Varying a nanobody against a DUF4404 family protein

The surface this nanobody covers is a mostly helical patch on a DUF4404 family protein from Bacteroidota, where hydrophobic side chains sit among charged ones. The nanobody meets it mainly with CDR3, its third binding loop.

Target sequence: MDALDLSRRLKVLRRTVEMLQTELRHGHMDDELVRRIDTQLEDGIATDPRSAGLRTQVDVLRESTLTPRPELLRDAIRACDKLKDAIEGVVSALR

Starting nanobody: QVQLQESGGGLVQAGGSLRLSCTTSGFTFGIKAISWFRQAPGEEREFVGAIQVSSGSTYYADSVKGRFTISRDNAKNTFYLQMNSLKTEDTAVYYCAAVEGLFFRVSNMKYWGQGTQVTVSS

Predicted starting complex, target first:
Amino acid sequence: MDALDLSRRLKVLRRTVEMLQTELRHGHMDDELVRRIDTQLEDGIATDPRSAGLRTQVDVLRESTLTPRPELLRDAIRACDKLKDAIEGVVSALR
Amino acid sequence: QVQLQESGGGLVQAGGSLRLSCTTSGFTFGIKAISWFRQAPGEEREFVGAIQVSSGSTYYADSVKGRFTISRDNAKNTFYLQMNSLKTEDTAVYYCAAVEGLFFRVSNMKYWGQGTQVTVSS
Repeated sequence: MDALDLSRRLKVLRRTVEMLQTELRHGHMDDELVRRIDTQLEDGIATDPRSAGLRTQVDVLRESTLTPRPELLRDAIRACDKLKDAIEGVVSALR
Repeated sequence: QVQLQESGGGLVQAGGSLRLSCTTSGFTFGIKAISWFRQAPGEEREFVGAIQVSSGSTYYADSVKGRFTISRDNAKNTFYLQMNSLKTEDTAVYYCAAVEGLFFRVSNMKYWGQGTQVTVSS
């Protein structure tokens, strides 16, 4: 996968993470958006060595989705912020 | 066809231990993890823990960390949930499930077992 294609996929992922974060701010853990993030990660991002820097933030987001408790929504919102920042960092590095 | 069957449930006193088994067959290349969930009457299914098939990495809900351990026996195609220091609030039907992704929400599980009852008496 060339760098332009990876950058495009990362921008799509970032947009989906933003959509999930918006739903979280409204008090809703949107399962369809979580599935979409999962699919996007498995479609070439998770296995590409240039995306390895996302692993920690993906793990943090995964942990925040394990239990459906209201107090964890703030943790999930923060995890979305961290993941968006990491995605921006990888996209900038591909330039 | 992927099949999952739980066993090992039963009645146990608080403070006791129990080991559940999840026997698997027909696993496809796409299965990434085996997860344990539980459901008490009138409640939604709750994540207990998971093990990634390839790495063996394990994950646990905060409520069971330090008390429950997931392991596997490849020769028997079986995954185990070792439950120690059991509490009455651990009473539930326990399910094993398989997922083709990185996230362990109920909606992400593709295949489910039938469940096994665990009852913890005081």

All structures and outcomes here come from computational predictions assessed at the interface, not from measurements. Residues are numbered sequentially along each chain, not by an antibody scheme. Each round mutates the best design so far, and a mutation is carried forward only if it improves on that design.

Round 1 changes G to N at position 101, a CDR3 residue that only grazes the target's D38. The variant is predicted to bind worse than the starting design. It has no reliable pose, and so light a contact does not explain the loss.

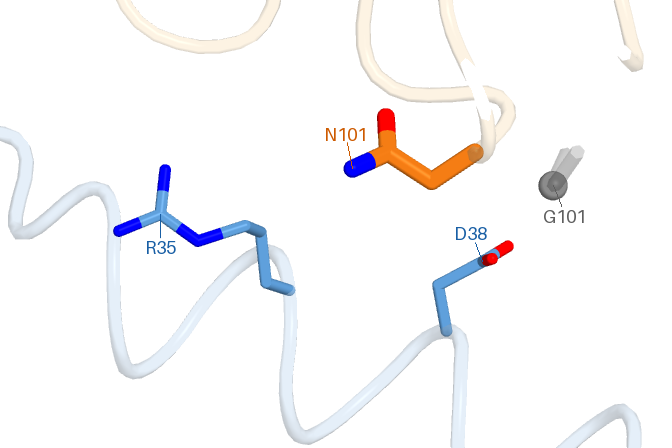
G to N at position 101, with the old residue in gray, the new one in orange and target residues R35 and D38 in blue. Dashes in these pictures mark polar contacts in a single prediction; the text follows the consensus of the predictions, so the two can differ.

Round 2 changes R to N at position 105 in CDR3. The arginine rests against the target's M29, V34 and T65, forms a salt bridge with D31 and hydrogen bonds to the backbone of T65. Predicted affinity goes down. The new contacts are uncertain, but a short, neutral asparagine probably cannot span the same residues.

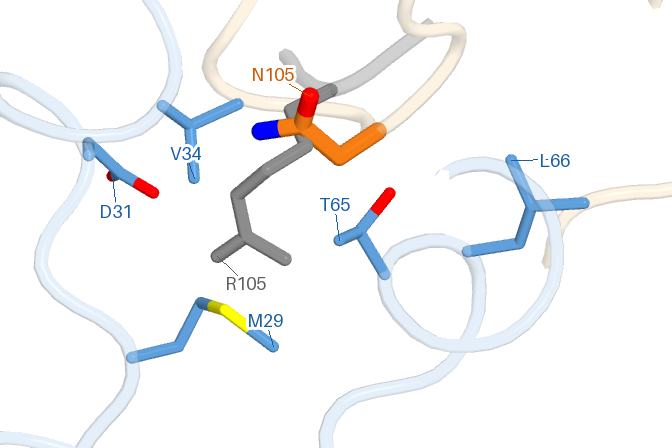
R to N at position 105, with target residues M29, D31, V34 and T65.

Round 3 changes N to W at position 108, where the CDR3 asparagine hydrogen bonds to the target's D38. Modelled binding deteriorates against the best design so far. No trustworthy pose emerges, though tryptophan's rigid double ring may be too bulky here.

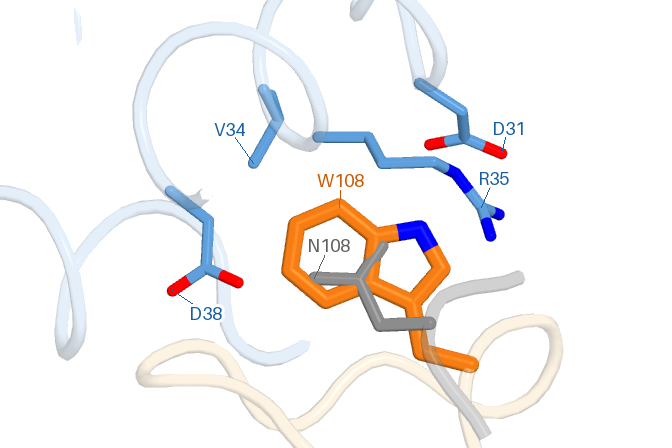
N to W at position 108, with target residues D31, V34, R35 and D38.

Round 4 changes L to V at position 102 in CDR3. The leucine lies against the target's L41 and E42 and makes backbone hydrogen bonds with D38 and R62. The variant is expected to bind worse. Its placement is unclear, but valine is shorter and branches next to the backbone, which could disturb those bonds.

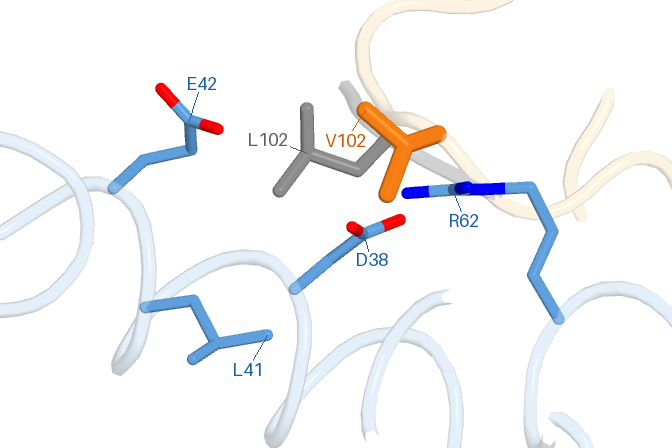
L to V at position 102, with target residues D38, L41, E42 and R62.

Round 5 changes L to D at position 102, replacing the same leucine beside the target's L41 and E42. Predicted affinity falls sharply. The new contacts are unknown, though a negative charge would plausibly be repelled by the target's D38 and E42.

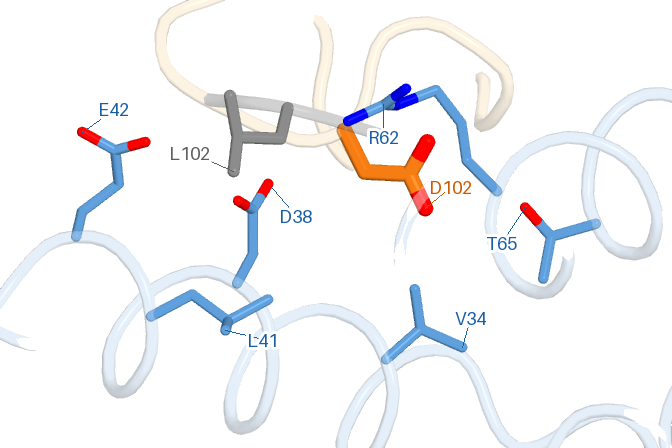
L to D at position 102, laid onto the earlier pose, with target residues D38, L41, E42 and R62.

Round 6 changes F to M at position 104, whose ring in CDR3 leans on the target's R62 and L66. Computed binding weakens. The variant cannot be placed with confidence, but flexible methionine, although hydrophobic, may be a poor substitute for a flat ring against arginine and leucine.

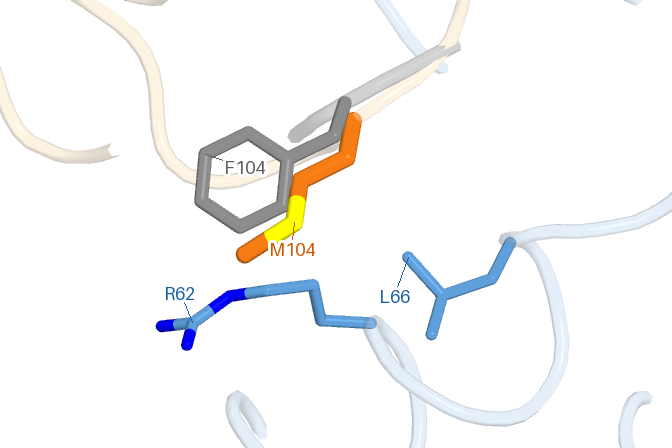
F to M at position 104, with target residues R62 and L66.

Round 7 changes L to H at position 102, the site of backbone hydrogen bonds with the target's D38 and R62. The variant is predicted to bind far worse and has no dependable pose. Taken with valine and aspartate, histidine suggests that both leucine's shape and its nonpolar character matter.

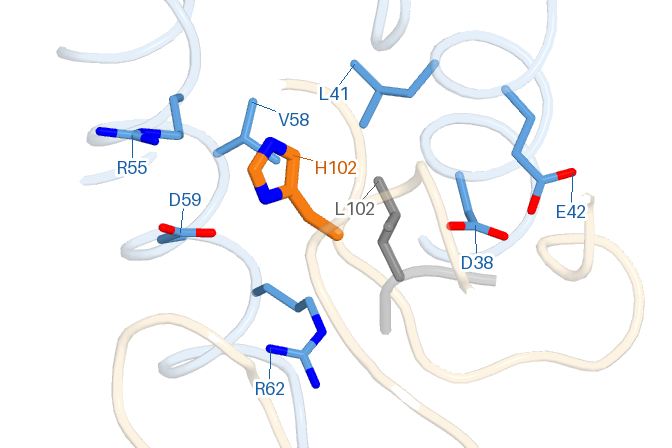
L to H at position 102, with target residues including D38, L41, E42 and R62.

Round 8 changes G to R at position 101, the glycine that brushes the target's D38. Predicted affinity drops steeply, and the contacts again offer no explanation. Since asparagine also loses ground, the loop may need glycine's small size or its freedom to bend.

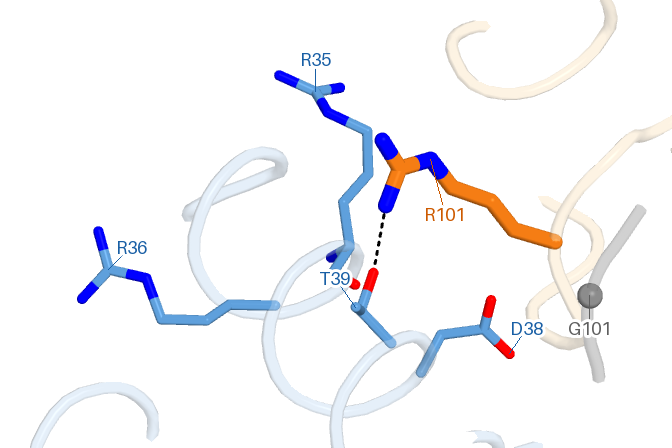
G to R at position 101, with target residues R35, R36, D38 and T39.

Round 9 changes R to Y at position 105, replacing the arginine that pairs with the target's D31 and reaches the backbone of T65. Modelled binding declines, and the pose is unresolved. Tyrosine is much larger than asparagine but just as neutral, so the missing salt bridge may contribute to both results.

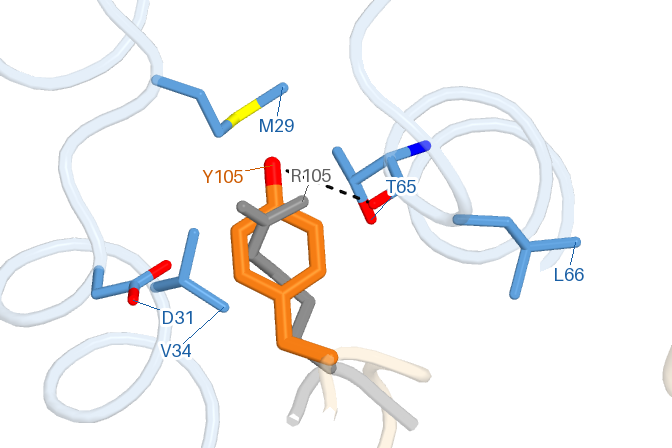
R to Y at position 105, with target residues M29, D31, V34 and T65.

Round 10 changes F to P at position 104, where the ring meets the target's R62 and L66. The variant is expected to bind less well. Where it sits is uncertain, but proline, like methionine, offers no aromatic face, and it may also constrain the loop.

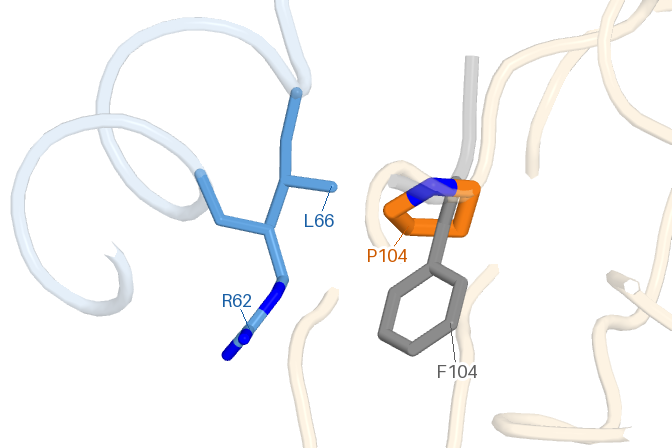
F to P at position 104, with target residues R62 and L66.

Round 11 changes F to N at position 103. This CDR3 phenylalanine nestles among the target's V34, I37, D38, L41, L61 and R62, with a backbone hydrogen bond to D38. Predicted affinity is far lower. There is no firm pose to inspect, but a small polar side chain would likely leave this largely hydrophobic pocket unfilled.

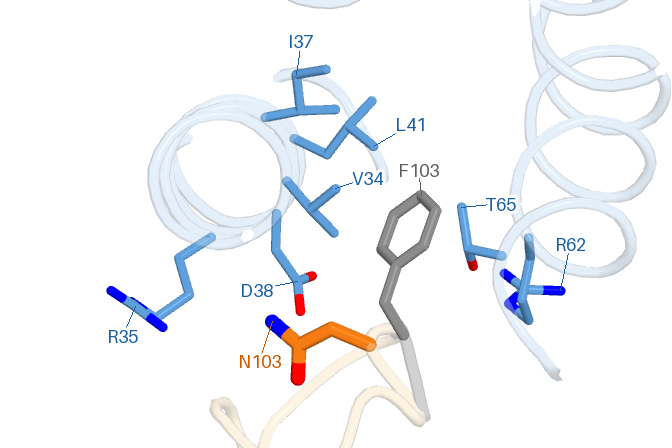
F to N at position 103, laid onto the earlier pose, with target residues V34, I37, D38, L41 and R62.

Round 12 changes F to Q at position 103, in the same pocket lined by the target's V34, L41 and L61. Computed binding deteriorates badly. The new contacts cannot be read reliably, but glutamine's extra length over asparagine apparently does not make up for a large nonpolar ring.

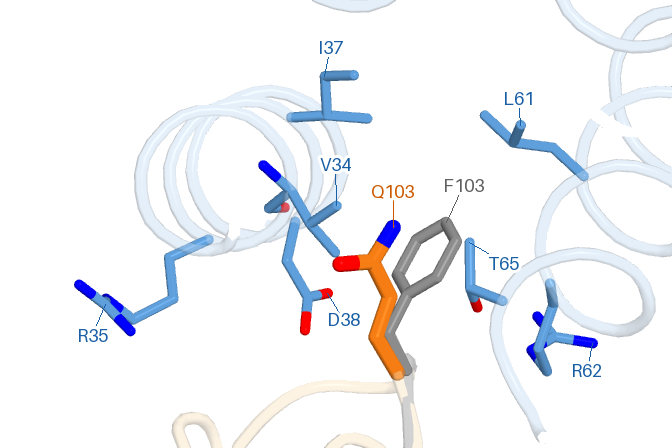
F to Q at position 103, laid onto the earlier pose, with target residues V34, I37, D38, L61 and R62.

Round 13 changes S to G at position 107, a CDR3 serine resting against the target's D31. The variant is predicted to bind better and replaces the start as the best design so far. G107 makes a backbone hydrogen bond with the target's R35, while the binder's L102 loses contact with target L41, and its F103 with target I37. Glycine may let the loop settle differently, at some cost in packing.

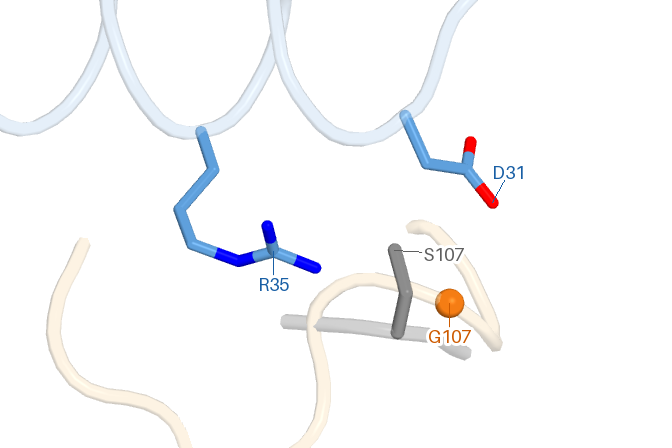
S to G at position 107, with target residues D31 and R35.

Round 14 changes F to D at position 103. With G107 in place, the ring touches the target's V34, D38, L41, V58, L61 and R62, and the backbone bond to D38 persists. Predicted affinity plunges, with no credible pose. Aspartate probably shares the shortcomings of the two amides and adds repulsion from the target's D38.

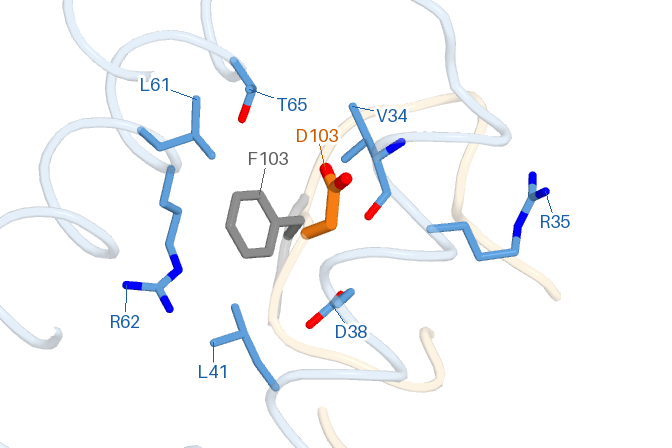
F to D at position 103, laid onto the earlier pose, with target residues V34, D38, L41, L61 and R62.

Round 15 changes N to L at position 108. In the G107 design, this asparagine only skims the target's D31, V34 and R35. Modelled binding improves greatly, making the variant with both mutations the best design so far. L108 sits snugly against those same residues. Elsewhere, the binder's framework K65 gains a salt bridge with target E63, and its F103 loses contact with target V58. Leucine probably suits the target's V34 and the nonpolar stems of its charged neighbors, without the bulk of tryptophan, although tryptophan was tried with S107 still present.

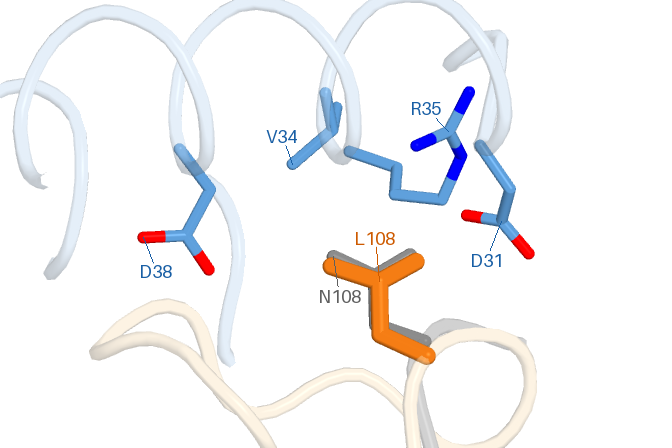
N to L at position 108, with target residues D31, V34, R35 and D38.

Round 16 changes F to E at position 104, where the ring still lies against the target's R62 and L66. The variant is predicted to bind far worse and yields no convincing pose. Glutamate could in principle pair with arginine, but it lacks the ring, and a charge beside the target's L66 is probably costly.

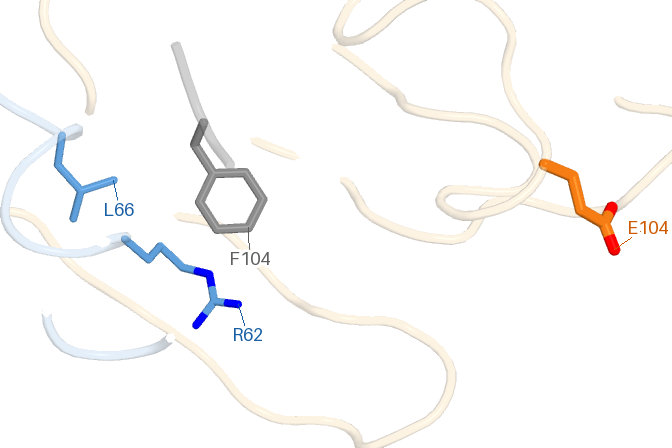
F to E at position 104, laid onto the earlier pose, with target residues R62 and L66.

The best design overall comes from round 15. It carries S to G at position 107 and N to L at position 108, has a confidently modelled interface and is predicted to bind far better than the start.

Final nanobody: QVQLQESGGGLVQAGGSLRLSCTTSGFTFGIKAISWFRQAPGEEREFVGAIQVSSGSTYYADSVKGRFTISRDNAKNTFYLQMNSLKTEDTAVYYCAAVEGLFFRVGLMKYWGQGTQVTVSS

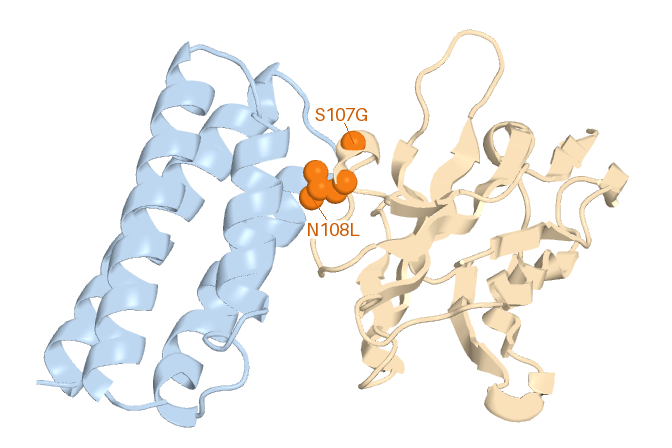
The whole final complex, with the target in pale blue, the binder in pale orange and the changes at positions 107 and 108 as orange spheres.

Against this target, the predictions favor a CDR3 that lays nonpolar side chains on the helices and anchors them with polar bonds. They prefer phenylalanine at binder position 103, in the pocket around the target's V34, L41 and L61, and again at 104, against the target's R62 and L66. They favor leucine at 102, with its backbone bonds to target D38 and R62, and a long, positive arginine at 105 to reach target D31 and T65. Glycine does best of the residues tried at 101 and 107, and alongside G107, a medium-sized hydrophobic leucine is favored at 108. Outside CDR3, the binder's F47, Y59 and K65 add contacts, and its D62 sits near the like-charged target E63, but none of these is varied.

The predictions argue against polar or acidic residues at 102 and 103, valine at 102, and giving up the ring at 104, especially for an acid. They also disfavor adding a side chain at 101, neutral replacements at 105 and, at least beside S107, a bulky tryptophan at 108.